# Substitutions in a nanobody against a bacterial EthD domain-containing protein

The target is a bacterial EthD domain-containing protein: MIKVSVMYPNNPGARFDHDYYRDKHMPLVKARLGDACKYYTIDKGLAGGAPGAPATYVGMCHIFCDTVEAFAAGMGQHGKEILADIPNYTDQQPVIQISEVVVGH

The starting nanobody, numbered sequentially along its chain: QWQLVESGGGLVQAGGSLRLSCTASGFTDEGYLEGWYRQTAGNEREWVAFIISERNIYYADSVKGRFTISRDNAKNTVYLQMNSLKPEDTAVYYCATLGIDDGRLGFYWGQGTPVTVSS

Backbone model:
Amino acid sequence: MIKVSVMYPNNPGARFDHDYYRDKHMPLVKARLGDACKYYTIDKGLAGGAPGAPATYVGMCHIFCDTVEAFAAGMGQHGKEILADIPNYTDQQPVIQISEVVVGH
Amino acid sequence: QWQLVESGGGLVQAGGSLRLSCTASGFTDEGYLEGWYRQTAGNEREWVAFIISERNIYYADSVKGRFTISRDNAKNTVYLQMNSLKPEDTAVYYCATLGIDDGRLGFYWGQGTPVTVSS
């Protein structure tokens, strides 16, 4: 199982519409990727790791796929549509990481 | 904005070889996932190969052992070496990148390069 993490930096004054992300964007991602997306999580940043530090990321998602192949197939079919929706909730550049899930429970 | 240009397609006999190239230009940032798809008439685009890094390379089952993806970072170019070609490999081959341009995440396609494998 692999995880695709999309993490948006917490920049003061930058737009990130959490309600749209939760209610519109991520449901679109799941609907389009279908079985390639086994499940996803959506996170709202609470705090950074140092005392009093603000959250490093204002918002993020984690998309769980059985394989890179499944993700690649889904993105090949729907990636342009999925990513064209991004301006509706943010104008920020994300940080992306693709990881192998070593322990998923 | 991202421009992806494929080259190296053409007509080849079954059992032959071709090397496709995908050169990227106009980018402000690097791609995260770079790879190849192909499309036959009347069908959806089929994923062929992805490269995440030199150590994380993935192939569709239909091409494993015959196709090799590689990247030249200095030239910003991704290659697909296609060996032992079969008539079933006949398609338009597209390179694609999940990448960032002008601060925005996107999924970018090249124009495609036709490959015909005759029996």

All structures and effects on binding here are computational predictions, not measurements.

## The CDR3 loop and its partners

Trial 1 changes the binder's glycine 106 to methionine and phenylalanine 107 to tyrosine, both in CDR3. Gly106 grazes target Leu83, while Phe107 rests against target Met75, Gly76 and Gly79. Does the pair affect binding at all?

Prediction: Yes, it weakens it greatly. No reliable bound arrangement emerges, and neither substitution can be blamed individually. The starting design stays.

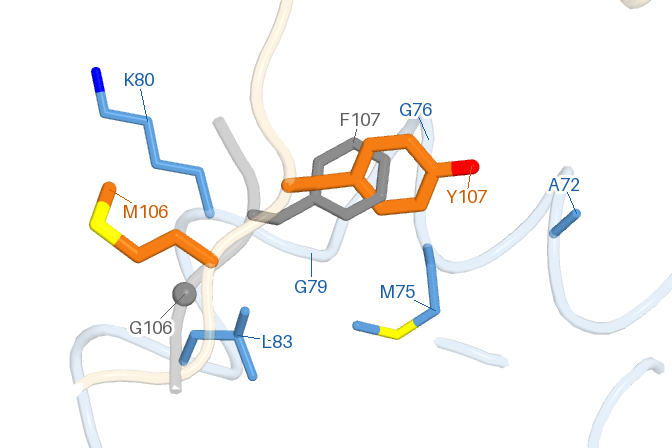
Glycine 106 to methionine and phenylalanine 107 to tyrosine (old gray, new orange), with target residues including Met75, Gly76, Gly79 and Leu83 in blue. These views use one predicted model apiece and draw its polar contacts as dashes; a bond that most other predictions lack is treated as absent in the text.

Trial 2 changes tyrosine 58 to leucine in CDR2, where the ring lies against the target's helical Val68 and Glu69. Is binding preserved, improved or reduced?

Prediction: Reduced. Leucine keeps both partners, but binder Trp47 loses target Ala72 and binder Ile52 loses target Ile98. The broad ring may help seat its neighbors, and it is retained.

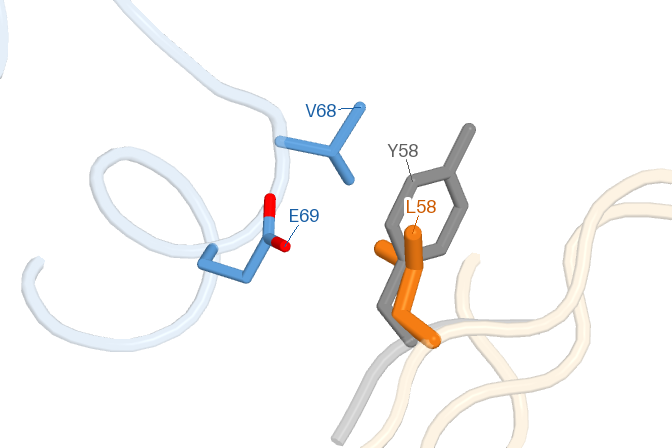
Tyrosine 58 to leucine, beside target Val68 and Glu69.

Trial 3 changes glycine 106 to valine, where CDR3 skims target Leu83. Is this harmful or helpful to the complex?

Prediction: Harmful. Valine still only skims Leu83. Binder Leu33 trades target Ile98 for Ala72, and binder Gly103 loses its backbone hydrogen bond to target Gln93. A branched side chain may distort the loop, so glycine stays.

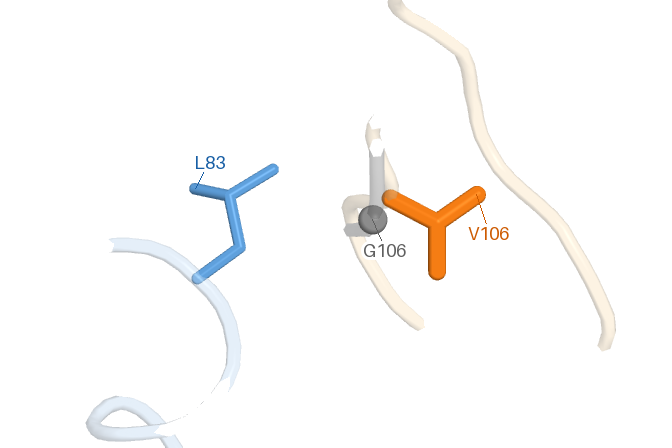
Glycine 106 to valine, beside target Leu83.

Trial 4 changes tyrosine 32 to serine in CDR1. The tyrosine leans on Ile96 in a target strand. Does this do anything to binding?

Prediction: Yes, it weakens it severely, and serine is rejected. The binder cannot be placed with confidence. A small polar side chain probably covers this hydrophobic strand surface poorly.

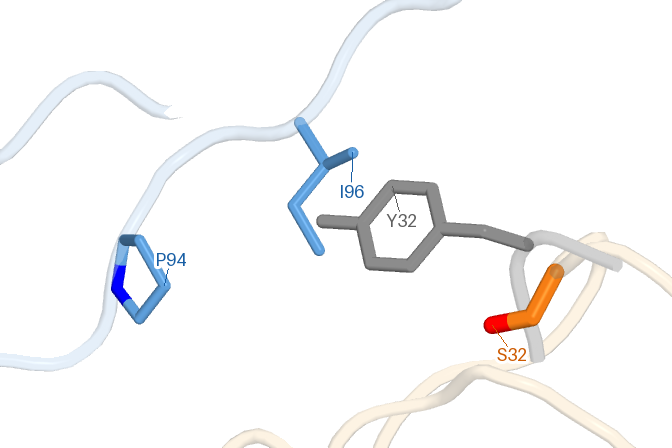
Tyrosine 32 to serine, near target Pro94 and Ile96.

Trial 5 changes only glycine 106 to methionine, at CDR3's light contact with target Leu83. Is binding preserved, improved or reduced?

Prediction: Greatly reduced, with no dependable complex. Methionine is dropped. It suffices to produce a setback like that of trial 1, perhaps because the loop has no room for it.

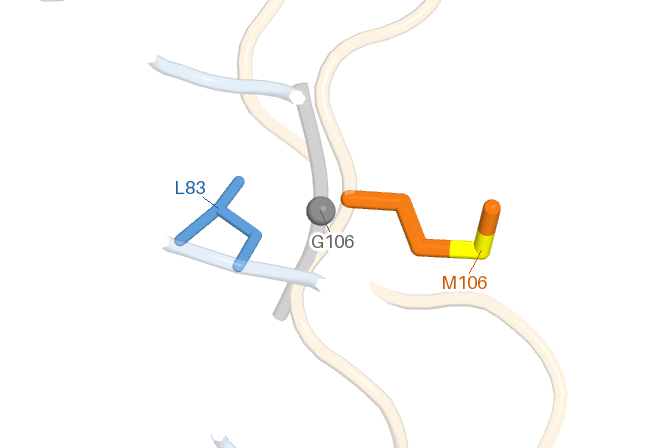
Glycine 106 to methionine, beside target Leu83.

Trial 6 changes aspartate 29 to tyrosine in CDR1 and leucine 98 to phenylalanine in CDR3. The aspartate brushes target Gln93, and the leucine just reaches target Phe71, Met75 and Leu83. Is the pair harmful or helpful?

Prediction: Very harmful, and neither is kept. The binder's placement becomes uncertain. Either new ring could cause crowding, but this trial cannot separate them.

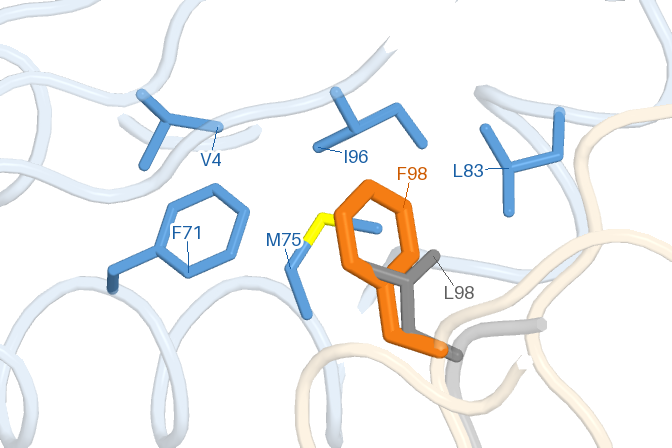
Binder leucine 98 to phenylalanine, with target Val4, Phe71, Met75, Leu83 and Ile96.

Trial 7 changes isoleucine 100 to methionine in CDR3, where it sits against Gln93 in a target loop. Does binding change at all?

Prediction: Not really; it is about neutral. Methionine keeps Gln93 and also reaches target Pro94, without evident benefit. Either hydrophobic side chain seems to serve, and isoleucine stays.

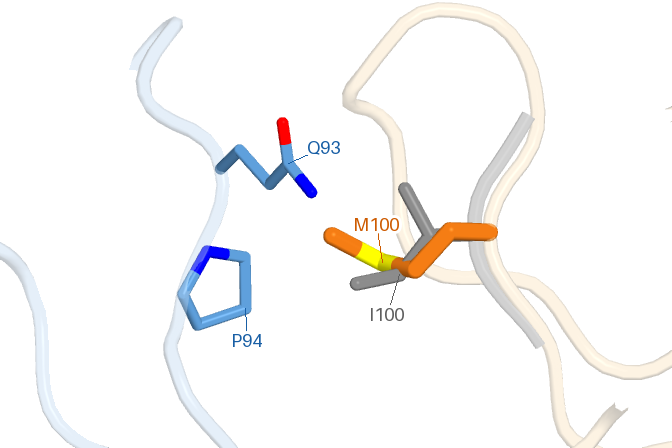
Isoleucine 100 to methionine, beside target Gln93 and Pro94.

Trial 8 changes aspartate 29 to serine and tyrosine 32 to lysine in CDR1. Asp29 grazes target Gln93, and Tyr32 covers target Ile96. Is binding preserved, improved or reduced?

Prediction: Sharply reduced, so both are discarded. Ser29 finds no consistent partner, and Lys32 only brushes Gln93. Binder Phe107 gains target Leu83, but binder Leu33 and Ile52 lose target Phe71 and Val68, respectively. Lost hydrophobic cover at position 32 would fit trial 4, though serine may contribute.

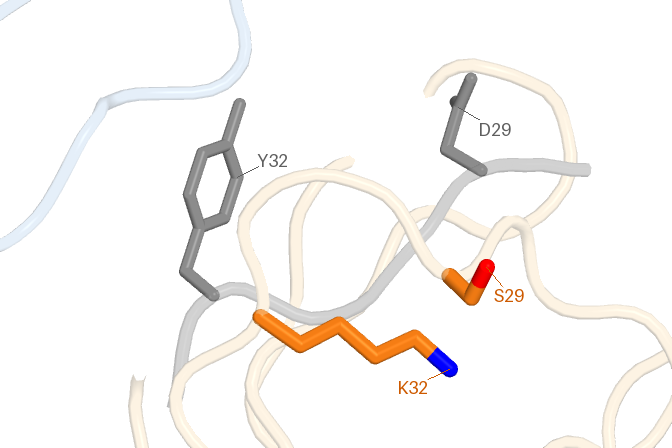
Aspartate 29 to serine and tyrosine 32 to lysine, with the old binder superimposed on the new pose.

## CDR2 and the CDR3 backbone

Trial 9 changes tyrosine 59 to phenylalanine, at a CDR2 position that scarcely reaches target Glu69. Is this harmful or helpful?

Prediction: Neither; roughly neutral. Phenylalanine keeps the faint contact, while binder Ile52 loses target Val68. The hydroxyl appears to matter little, and the best design so far keeps tyrosine.

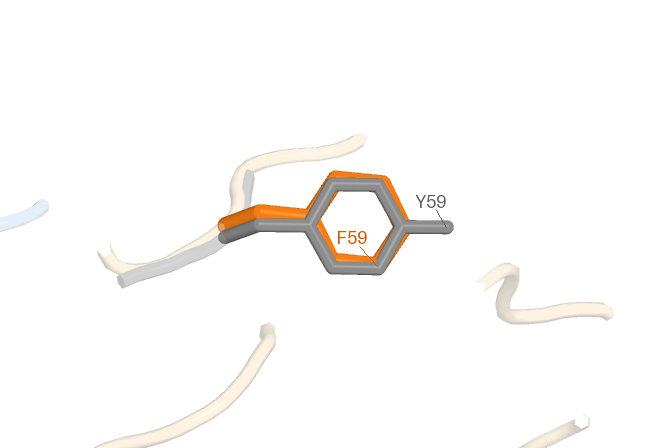
Tyrosine 59 to phenylalanine in the binder.

Trial 10 changes glycine 103 to glutamine in CDR3. The glycine forms a backbone-to-backbone hydrogen bond with target Gln93. Does adding a side chain affect binding?

Prediction: Yes, it weakens it. The hydrogen bond gives way to glancing contacts with target Asp91, Gln92 and Gln93. Glycine, which stays, probably permits a backbone shape that lines up the bond.

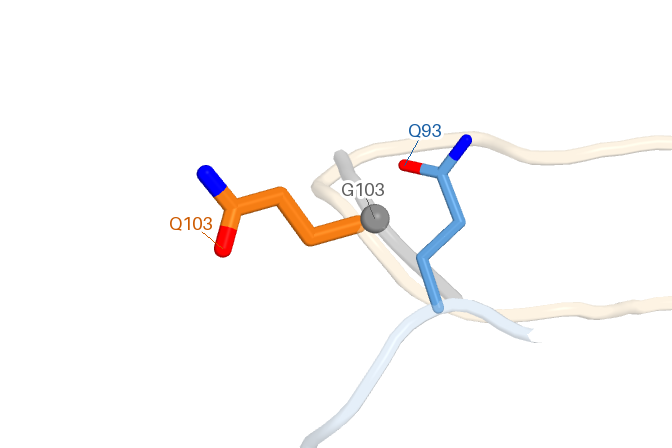
Glycine 103 to glutamine, beside target Gln93.

Trial 11 changes isoleucine 52 to leucine in CDR2, where it spans target Val68 and Ile98. Is binding preserved, improved or reduced?

Prediction: Improved, and Leu52 joins the best design so far. Leucine keeps both partners, while binder Trp47 loses target Ala72. The contacts do not explain the gain, though leucine's different branching may fit this hydrophobic patch more comfortably.

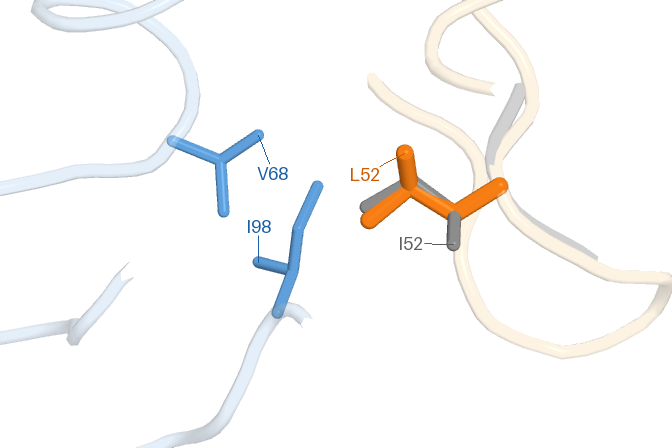
Isoleucine 52 to leucine, beside target Val68 and Ile98.

Trial 12 changes glycine 99 to leucine, at a CDR3 position without a lasting target contact. Is this harmful or helpful to the complex?

Prediction: Very harmful, and glycine is retained. No convincing bound structure results. The loop may need glycine's small size or flexibility here to position the residues that do meet the target.

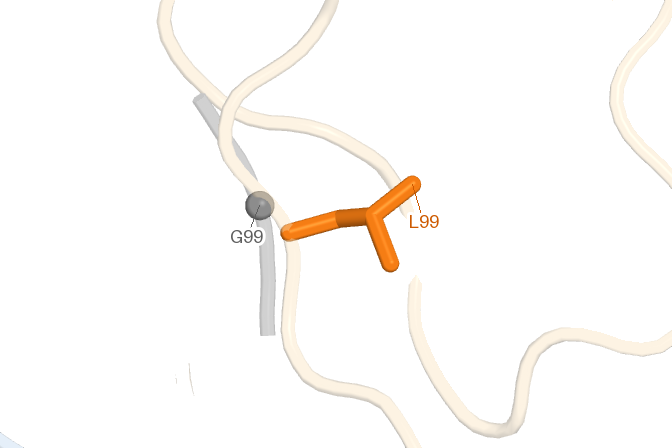
Glycine 99 to leucine in the binder.

Trial 13 changes asparagine 56 to threonine in CDR2. The asparagine has no regular partner on the target. Does the substitution do anything to binding?

Prediction: Yes, it strengthens it, and Thr56 is carried forward with Leu52. Threonine has no regular partner either, although binder Ile100 gains target Pro94. The benefit is presumably indirect, perhaps through loop shape.

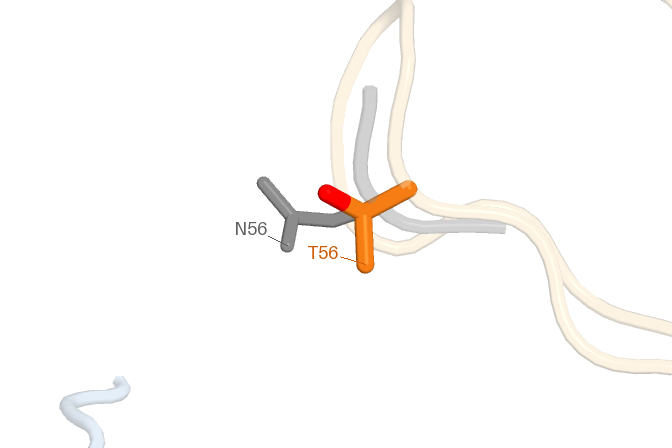
Asparagine 56 to threonine in the binder.

## Facing the target's helices and strand

Trial 14 changes leucine 98 to phenylalanine on its own. In the best design so far, this CDR3 leucine rests against target Phe71. Is binding preserved, improved or reduced?

Prediction: Greatly reduced, leaving no trustworthy placement. The rigid ring may be too bulky for the space beside the target helix, which would also fit trial 6. Leucine stays.

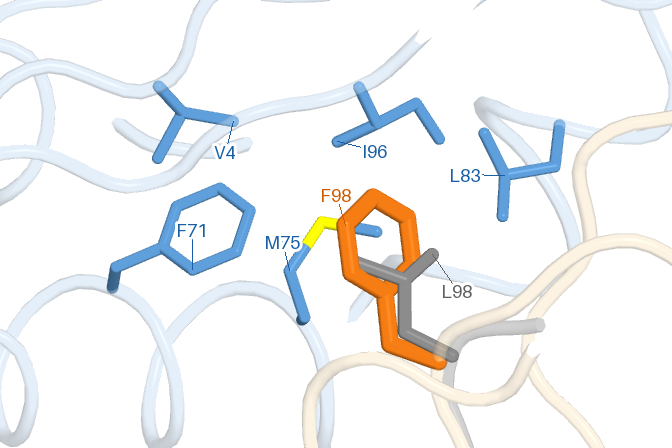
Binder leucine 98 to phenylalanine, among target Val4, Phe71, Met75, Leu83 and Ile96.

Trial 15 changes tyrosine 32 to leucine in CDR1 and glutamate 54 to glycine in CDR2. Tyr32 lies against target Ile96, while Glu54 makes no persistent target contact. Is the pair harmful or helpful?

Prediction: Helpful, and both are carried forward. Leu32 meets target Ile98 instead, which binder Leu52 gives up, and Gly54 stays unengaged. Leucine plausibly suits the hydrophobic strand, but removing a charge or freeing the CDR2 backbone could matter too.

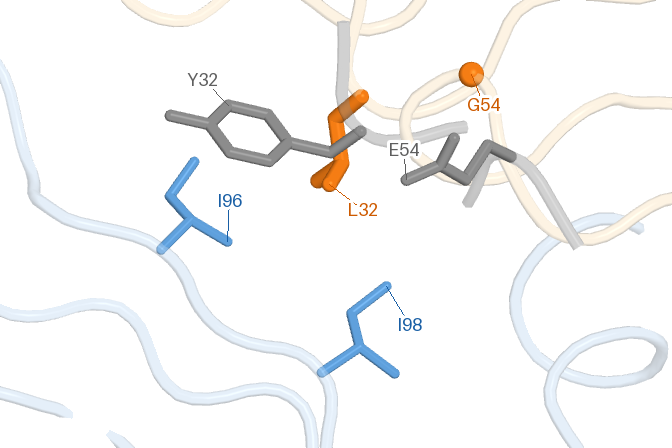
Tyrosine 32 to leucine and glutamate 54 to glycine, with target Ile96 and Ile98.

Trial 16 changes glycine 103 to threonine and phenylalanine 107 to isoleucine in CDR3. Gly103 hydrogen-bonds to target Gln93, and Phe107 covers target Met75, Gly76 and Gly79. Does the pair affect binding?

Prediction: Yes, it weakens it greatly, and both are rejected. Thr103 loses the bond and merely brushes target Asp91, Gln92 and Gln93. Ile107 shifts to target Gly79, Lys80 and Leu83. Both may hurt, since threonine restricts the backbone and a flat ring likely suits a helix face with exposed glycines.

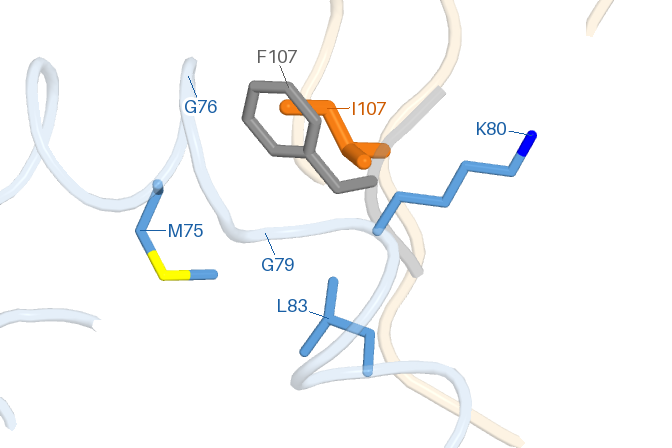
Phenylalanine 107 to isoleucine, with target Met75, Gly76, Gly79, Lys80 and Leu83.

Trial 17 changes the binder's leucine 32 to methionine and glycine 106 to phenylalanine. Leu32 sits against target Ile98, and Gly106 grazes target Leu83. Is binding preserved, improved or reduced?

Prediction: Severely reduced, with no reliable complex, and neither is kept. Earlier results at position 106 make phenylalanine the likelier cause, but methionine's effect is not isolated.

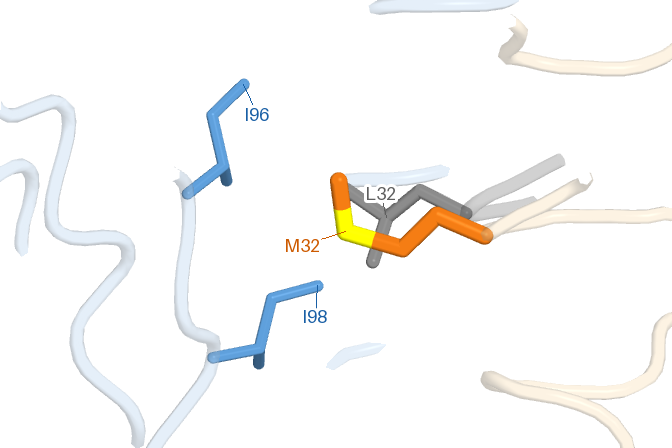
Leucine 32 to methionine, beside target Ile96 and Ile98.

Trial 18 changes glycine 106 to tyrosine, where CDR3 lightly meets target Leu83. Is this harmful or helpful?

Prediction: Very harmful, so glycine remains. Tyrosine still hardly engages Leu83. Binder Leu98 gains target Met75, but binder Gly103 loses its hydrogen bond to target Gln93. Valine breaks the same bond, suggesting that side chains here disturb the loop's shape.

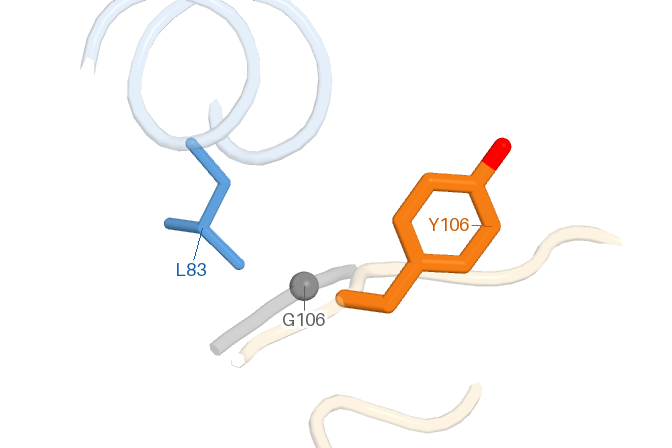
Glycine 106 to tyrosine, beside target Leu83.

Trial 19 changes the binder's leucine 32 to tryptophan and leucine 98 to phenylalanine. These leucines contact target Ile98 and Phe71, respectively. Does the pair do anything to binding?

Prediction: Yes, it weakens it greatly, and both are dropped. Trp32 spans target Ile96 and Ile98, and Phe98 meets target Phe71, Met75 and Leu83. Binder Leu52 gains target Ile98 and binder Leu105 gains target Ile86, but binder Leu33 loses target Phe71 and binder Arg104 loses target Pro87. The rings may displace their neighbors. Phe98 is damaging alone in trial 14, so tryptophan's share is unknown.

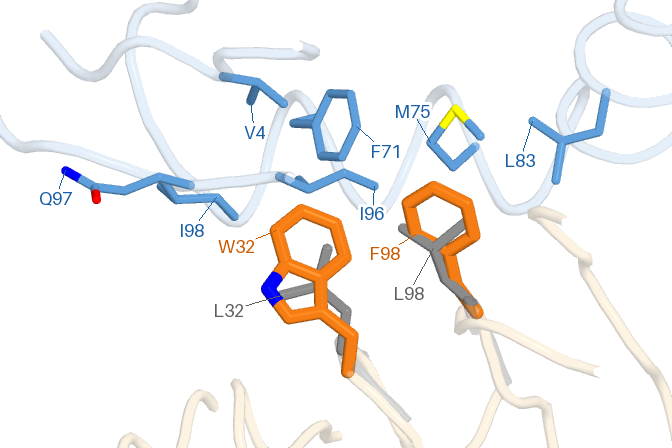
Leucine 32 to tryptophan and leucine 98 to phenylalanine, with target residues including Phe71, Met75, Leu83, Ile96 and Ile98.

## The whole interface

The best design overall carries Leu32, Leu52, Gly54 and Thr56. Its interface is confidently modelled, and it is predicted to bind far better than the start.

Its sequence: QWQLVESGGGLVQAGGSLRLSCTASGFTDEGLLEGWYRQTAGNEREWVAFILSGRTIYYADSVKGRFTISRDNAKNTVYLQMNSLKPEDTAVYYCATLGIDDGRLGFYWGQGTPVTVSS

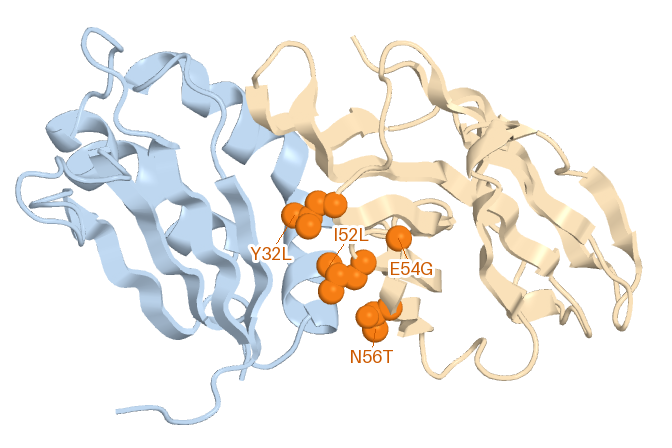
The final complex, with the target pale blue, the binder pale orange and side chains that differ from the start as orange spheres.

The predictions favor hydrophobic cover across the target's helices and neighboring strand. Binder Leu32 meets target Ile98, binder Leu33 and Leu98 meet target Phe71, and binder Phe50, Leu52 and Tyr58 gather around target Val68. In CDR3, Leu105 bridges target Leu83, Pro94 and Ile96, while Phe107 lies across target Met75, Gly76 and Gly79.

Modelled polar links complete the site. Binder Gly103 bonds to the backbone of target Gln93. Three others go untested: binder Tyr37 bonds to the backbone of target Ala72, the backbone of binder Arg45 bonds to target Gln77, and binder Arg104 forms a salt bridge with target Asp91.

On the binder, the predictions favor leucine at 52 and 98, tyrosine over leucine at 58, threonine at 56, and leucine at 32 together with glycine at 54. They tolerate conservative changes at 59 and 100. They disfavor serine, and possibly lysine, at 32, and phenylalanine at 98. Most consistently, they favor keeping glycine at 99, 103 and 106, where every replacement tried lowers predicted binding.